The target is a carboxypeptidase-like regulatory domain-containing protein from Burkholderiales, possibly a single domain of it.

Target sequence: MHNYPMVLTFVGKTGNRNQYLSDVPVTITDVNGNTVLETRSDGPFMLVSLPNGHYTVSVSYKGQAEHRTVNISNAAHARQMFVWSM

Starting antibody Fv, with heavy (HC) and light (LC) chains each numbered sequentially: VH: QVHLVQSGAEVKEPGSSVTVSCKASGGLDKGYVVSWVRQAPGQGLEWMGGILLLFGITTSAQRFQGRVTFTADESTTTVYMDLSSLRSDDTAVYYCARKRARAVVADGNGNRNFKVSWGQGTLVTVSS VL: EIVMTQSPATLSLSSGERATLSCRASRSLRKGLAWYQQKPGQAPRLLIYDASNRATGFSARFAGSGSGTEFTLTISSLQSEDSAIYYCQQARQNGLFTFGQGTKVEIK

Computed backbone of the complex, before any changes:
Amino acid sequence: MHNYPMVLTFVGKTGNRNQYLSDVPVTITDVNGNTVLETRSDGPFMLVSLPNGHYTVSVSYKGQAEHRTVNISNAAHARQMFVWSM
Amino acid sequence: QVHLVQSGAEVKEPGSSVTVSCKASGGLDKGYVVSWVRQAPGQGLEWMGGILLLFGITTSAQRFQGRVTFTADESTTTVYMDLSSLRSDDTAVYYCARKRARAVVADGNGNRNFKVSWGQGTLVTVSS
Amino acid sequence: EIVMTQSPATLSLSSGERATLSCRASRSLRKGLAWYQQKPGQAPRLLIYDASNRATGFSARFAGSGSGTEFTLTISSLQSEDSAIYYCQQARQNGLFTFGQGTKVEIK
Repeated sequence: MHNYPMVLTFVGKTGNRNQYLSDVPVTITDVNGNTVLETRSDGPFMLVSLPNGHYTVSVSYKGQAEHRTVNISNAAHARQMFVWSM
Repeated sequence: QVHLVQSGAEVKEPGSSVTVSCKASGGLDKGYVVSWVRQAPGQGLEWMGGILLLFGITTSAQRFQGRVTFTADESTTTVYMDLSSLRSDDTAVYYCARKRARAVVADGNGNRNFKVSWGQGTLVTVSS
Repeated sequence: EIVMTQSPATLSLSSGERATLSCRASRSLRKGLAWYQQKPGQAPRLLIYDASNRATGFSARFAGSGSGTEFTLTISSLQSEDSAIYYCQQARQNGLFTFGQGTKVEIK
């Protein structure tokens, strides 16, 4: 297990202003398609601790889905920012 | 045991800026959020915002957006709150508070950390 | 932002009486509510977490209850050292520390 959680942030853009979103559904799957996490965010950021490996992070907000492939490693901290137009 | 030591009291002129520091003995773990809470004389606690040390992610309460900045210096284990465009109603005791951010773990071995550490408070007086 | 509303503003009671403090949130917190005790000249002190769990160092006279939007702090037999201001704080949203306006508890 690496020492650093992955940080997810969820942002809504209205013109030139950003606001953090909460209560965003999040699903994370491994390379075999197994769900390793299914939850909802509860604040401006969400910290996720996962073993090293490759994962797909799937989120949605107001019917707009986003998917990201991420690599968790000991060499770097991971941050994923999801942005929706509002 | 972690102790948060804040900088000393300050007297400021309206329109100026103030920086309050908050040094964490025992280091700054990246999994912590340091929040800032102020209390005007005879008033309640007012959350101003804070910083997640991992990636330096900041949040601010809406009423302070545009006037407050939070930063951290890992080499000195110190967090800073900068408040600009001071006015007389900014006179307050300013507290830093540290709490471990919740993390979701895949194996279900969650650590529910409820401890909150508080600094001793810093009086900032803005002359009228 | 979540708004926290406390009542009453001041609660004046005799020693030994039962104090009941109320806190309402503008949105559901589920169980994510904390209570703090603050005495003059001191930083706030965590008293209750997750709505009902008492922090180390506080008497069993303190009990928290509630969920969702309605929460209660009860002091079953008020002692002189319990004179303080009590704040509820939403703890559902990671990294945010929104407080109610406080309830002052004092001994007549």

All structures here are computed, and every effect on binding is a prediction drawn from them, not a measurement.

The first step is HC G31I, at a CDR-H1 glycine with no steady target contact. For this variant, predicted affinity falls relative to the starting design, which remains the parent sequence. The isoleucine reaches target L47, but the pose shifts: HC F55 loses target H77, and HC I57 loses target V7 and R79. The new contact apparently costs more than it brings.

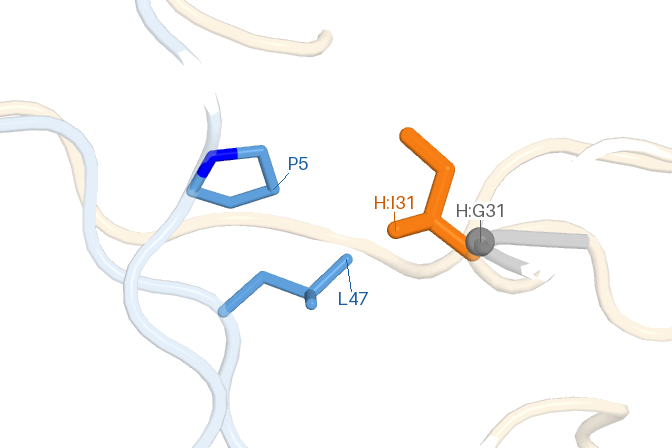
HC G31I near target P5 and L47, with the old binder laid onto the new pose (old residue gray, new orange, target blue). These views use one predicted model apiece and draw its polar contacts as dashes; a bond that most other predictions lack is treated as absent in the text.

HC L52N changes a CDR-H2 leucine that packs against target F45 and L47. Predicted binding after this mutation is far weaker, and no reliable pose emerges. A polar amide is probably a poor partner for these hydrophobic side chains.

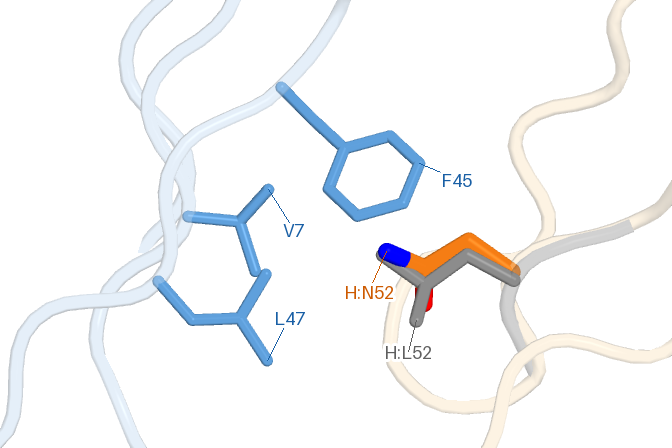
HC L52N laid onto the earlier pose, with target V7, F45 and L47.

The next step combines HC F55G and T59N in CDR-H2. F55 lies against target V7, H77, A78 and R79, and T59 against target Y20 and P44. Bearing both mutations, the binder is predicted to bind far less strongly. Its pose is uncertain. Removing the broad aromatic ring is a plausible cause, but the two effects cannot be separated.

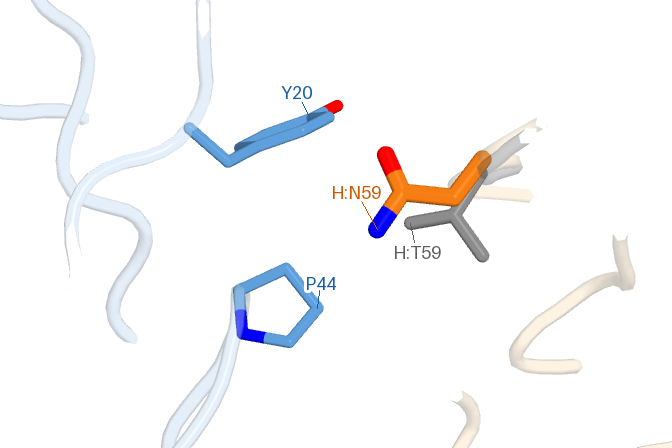
HC T59N laid onto the earlier pose, with target Y20 and P44.

HC L54K replaces a CDR-H2 leucine touching target V7 and H77, while LC R92K replaces a CDR-L3 arginine that grazes target D42. The result is a much looser predicted binder than the parent sequence, with no dependable pose. Lysine at HC 54 may bring charge into a nonpolar contact, although the LC mutation could also contribute.

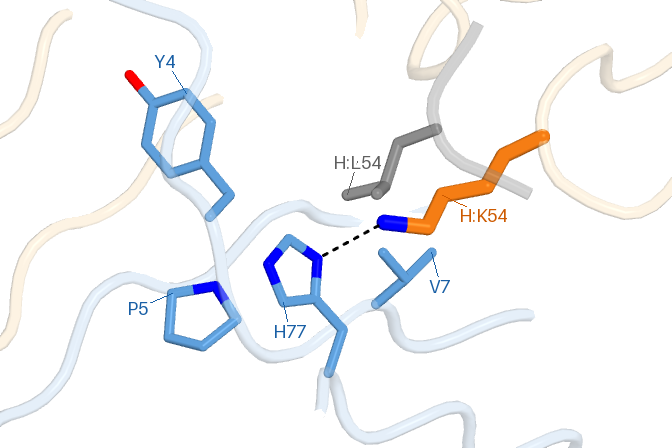
HC L54K with target Y4, P5, V7 and H77.

HC R102, in CDR-H3, forms a salt bridge with target D42. When R102S is introduced, the modeled complex is weaker and cannot be posed with confidence. Serine has neither the charge nor the reach of arginine, which suggests that the bridge matters.

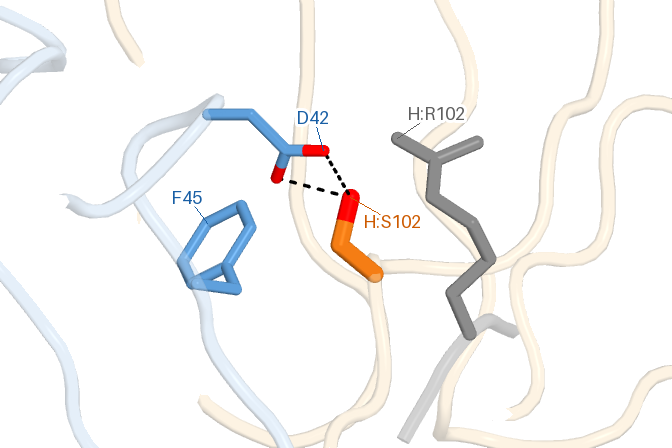
HC R102S with target D42 and F45.

Consider next HC A103I and A106P, also in CDR-H3. A103 rests on target L47, and A106 only brushes target V36, S49 and L50. Together the mutations help predicted binding, and the variant becomes the parent sequence. I103 covers target P5, L47 and S49, and P106 settles against L50, although HC A101 loses L47. Added nonpolar surface and a stiffer loop may both help, but neither mutation is tested alone.

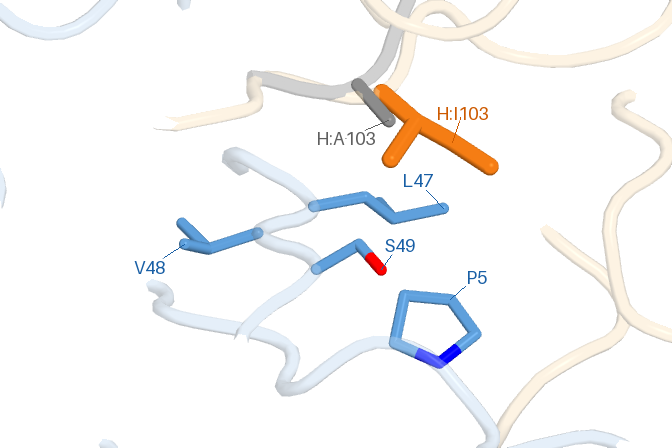
HC A103I with target P5, L47, V48 and S49.

HC D29Y alters a CDR-H1 aspartate that makes no lasting contact. For this variant, predicted affinity falls. The tyrosine finds no steady partner either, so the contacts do not explain the decline.

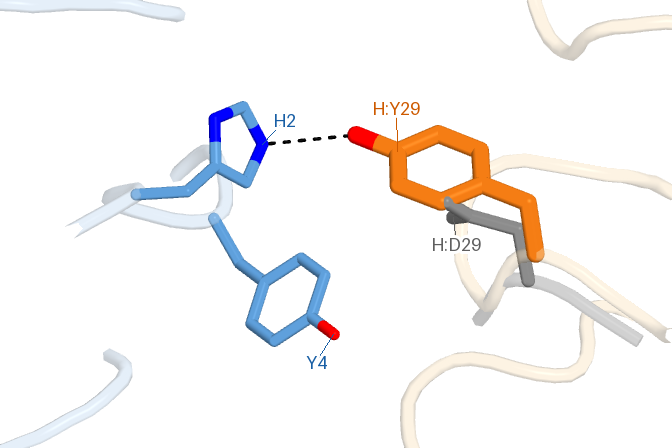
HC D29Y with target H2 and Y4.

HC L52F and P106R change the leucine on target F45 and L47 and the proline on target L50. Computed binding after these mutations is weaker. F52 keeps the leucine's partners, R106 touches target V36 instead of L50, and HC F55 loses target A78. Either extra bulk at 52 or the loss of proline could be responsible.

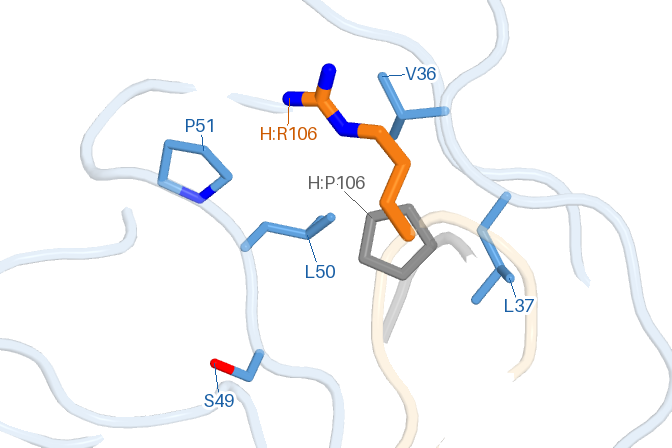
HC P106R with target V36, L37, S49, L50 and P51.

HC P106S again replaces the proline on target L50, now alongside LC L96G, at a CDR-L3 leucine touching target P44. Bearing these mutations, the binder is expected to bind far less strongly. S106 merely skims the surface and G96 has no steady contact. HC F55 also loses target A78, and LC N94 loses its backbone hydrogen bond with target D42. Reduced packing and more flexible loops are plausible causes.

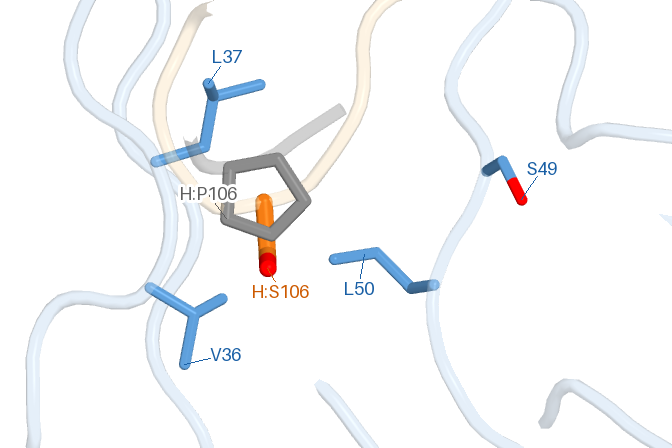
HC P106S with target V36, L37, S49 and L50.

The next step pairs HC V104I with LC N94I. V104, in CDR-H3, packs on target L37 and M46 and makes backbone hydrogen bonds with L47 and S49. N94, in CDR-L3, bonds to the target D42 backbone and touches F45. The result is a looser predicted binder than the parent sequence. I104 preserves its contacts, while I94 keeps the bond but loses F45. LC R92 and Q93 also lose packing on target D42 and G43, respectively, which points tentatively to the LC mutation.

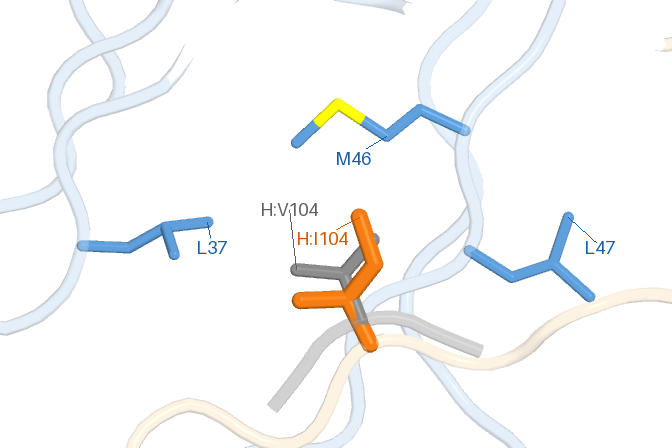
HC V104I with target L37, M46 and L47.

HC L52V shortens the side chain lying on target F45 and L47. When it is introduced, the modeled complex is weaker. Valine retains only F45, and HC F55 loses target A78. Hydrophobicity alone seems insufficient without leucine's length and shape.

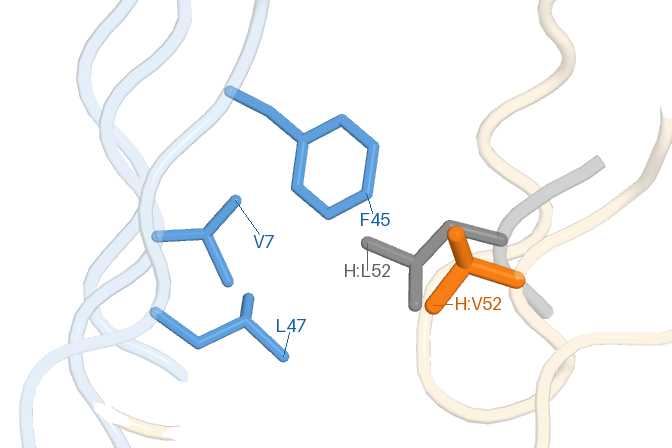
HC L52V with target V7, F45 and L47.

Now consider LC G95D, at a CDR-L3 glycine in marginal contact with target F45. It hurts predicted binding. The aspartate touches target P44, but neighboring LC N94 loses both its bond to D42 and its packing on F45. Glycine may permit a backbone shape that positions N94.

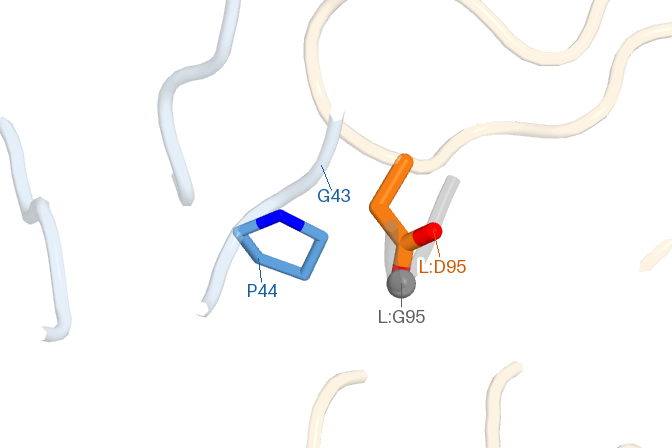
LC G95D with target G43 and P44, the old binder laid onto the new pose.

HC F55I replaces the ring that spans target V7, H77, A78 and R79. For this variant, predicted affinity falls. Isoleucine misses A78, and HC L54 loses target V7. New hydrogen bonds, from HC Q65 to the target N18 backbone and from LC R27 to target S22, apparently cannot make up for the broader ring.

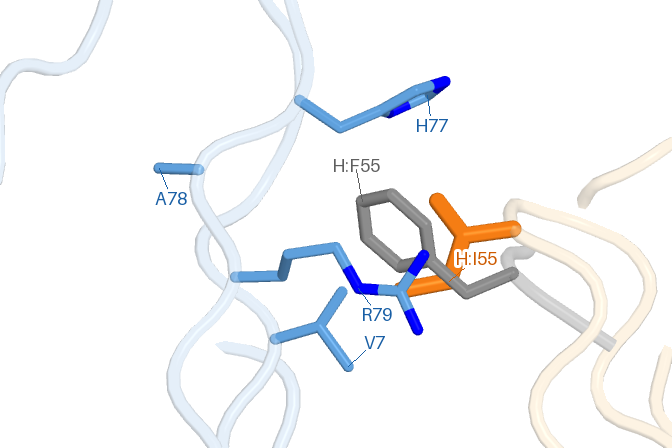
HC F55I with target V7, H77, A78 and R79.

HC G31I is tried again, now with HC I103 and P106 present, and the glycine still has no steady contact. Predicted binding after this mutation is stronger, and the variant becomes the parent sequence. I31 packs on target P5 and L47 without the losses seen in the first step. The altered CDR-H3, which touches the same residues, may support a pose that accommodates it. A mutation's effect can thus depend on its background.

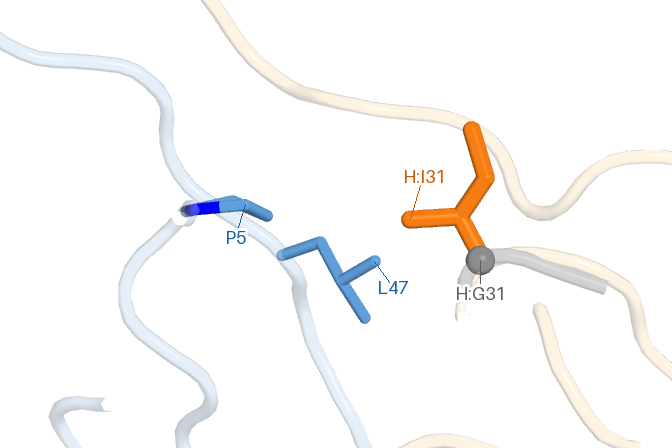
HC G31I with target P5 and L47.

LC Q93Y and N94L change adjacent CDR-L3 residues. Q93 hydrogen-bonds to target S22 and touches D42 and G43, while N94 holds the D42 backbone and touches F45. Bearing both mutations, the binder is predicted to bind far less strongly. Y93 packs on target S22, D23 and D42 and bonds to D23, while L94 keeps the backbone bond but loses F45. LC R30 and R92 both lose salt bridges with D42, which probably outweighs the gains here and elsewhere.

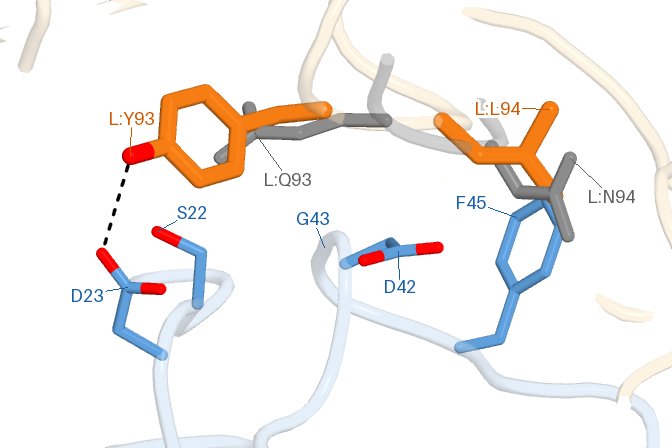
LC Q93Y and N94L with target S22, D23, D42, G43 and F45.

HC L52Y changes the leucine, now touching only target F45, and HC V105I changes a CDR-H3 valine that grazes target S49. The result is a much looser predicted binder than the parent sequence. Both positions keep their contacts, but despite gains elsewhere, HC I31, L54 and I57 lose target L47, V7 and R79, respectively. Tyrosine may crowd its neighbors, though its effect is not isolated.

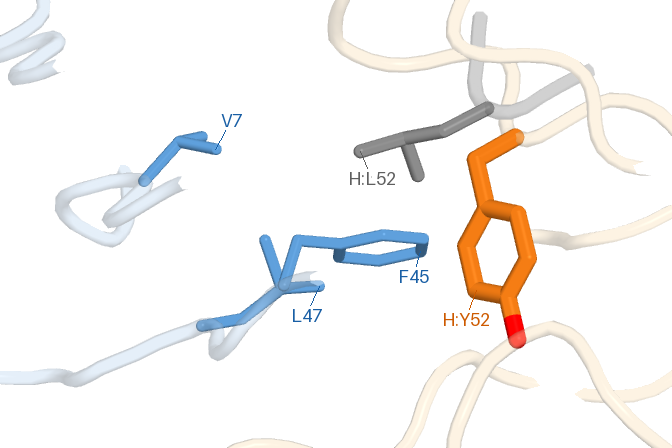
HC L52Y with target V7, F45 and L47.

LC N94Q lengthens the amide side chain at the position contacting target D42 and F45. When it is introduced, the modeled complex is about as tight as before, and the parent sequence is retained. Glutamine keeps both interactions, while HC A101 gains target L47 and LC Q93 loses target G43. The similar chemistry probably explains the tolerance.

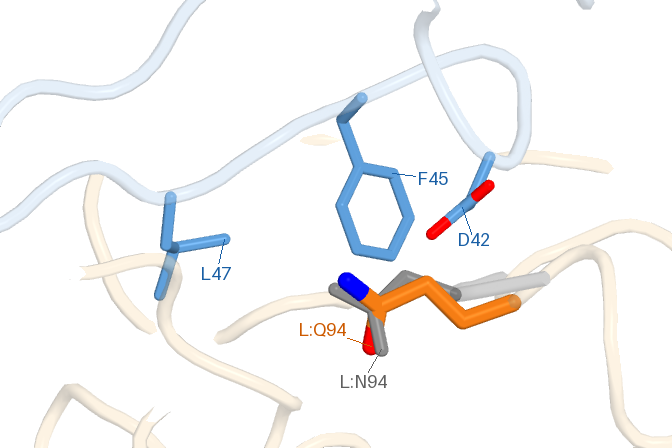
LC N94Q with target D42, F45 and L47.

Consider LC N94L on its own, at the same asparagine beside target D42 and F45. It greatly hurts predicted binding. Leucine touches F45, but the backbone bond to D42 disappears and HC T59 loses target P44, despite some new HC packing. This mutation alone could account for the decline seen with LC Q93Y. Since leucine and isoleucine appear only in poorer variants, a polar amide seems to suit this acidic loop.

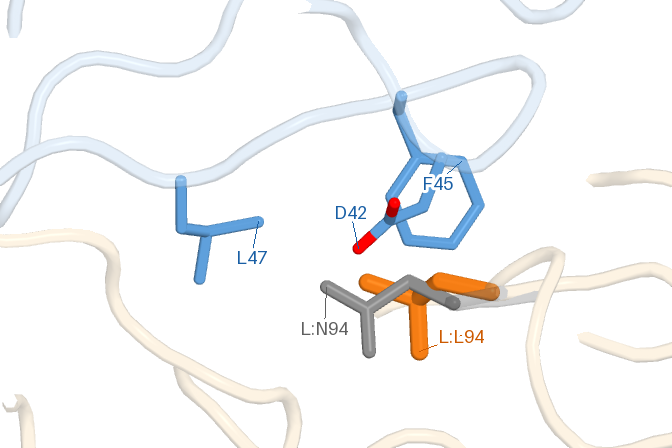
LC N94L with target D42, F45 and L47.

The best design carries HC G31I, A103I and A106P with an unchanged LC. It is predicted to bind far better than the starting design, with moderate confidence in the modeled interface.

Final sequence: VH: QVHLVQSGAEVKEPGSSVTVSCKASGGLDKIYVVSWVRQAPGQGLEWMGGILLLFGITTSAQRFQGRVTFTADESTTTVYMDLSSLRSDDTAVYYCARKRARIVVPDGNGNRNFKVSWGQGTLVTVSS VL: EIVMTQSPATLSLSSGERATLSCRASRSLRKGLAWYQQKPGQAPRLLIYDASNRATGFSARFAGSGSGTEFTLTISSLQSEDSAIYYCQQARQNGLFTFGQGTKVEIK

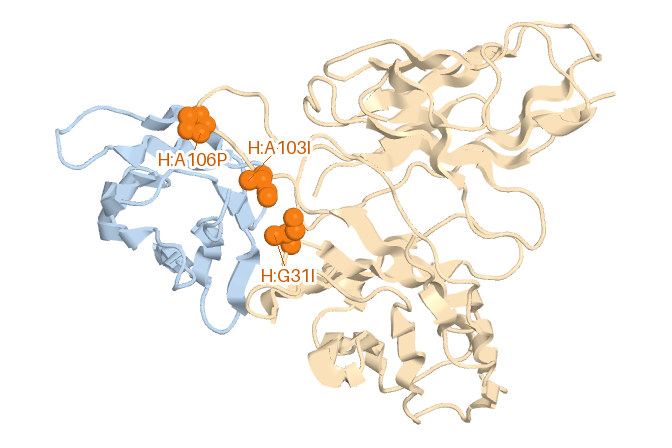
The final complex, with the target pale blue, the binder pale orange and the mutated side chains as orange spheres.

The predictions favor well-fitted nonpolar side chains over target P5, F45 and L47: leucine at HC 52, isoleucine at HC 103 and, with the altered CDR-H3, isoleucine at HC 31. HC V104 anchors that loop through backbone bonds to target L47 and S49, with P106 against L50. The surface formed by target V7, H77, A78 and R79 favors phenylalanine at HC 55, probably supported by leucine at HC 54.

Around target D42, the predictions favor positive and polar partners: arginine at HC 102, with LC R30 and R92 adding salt bridges, and asparagine or glutamine at LC 94. Glycine at LC 95 and probably leucine at LC 96 are worth keeping. The models argue against polar, smaller or aromatic replacements at HC 52, aliphatic residues at LC 94, and new contacts gained by displacing established ones.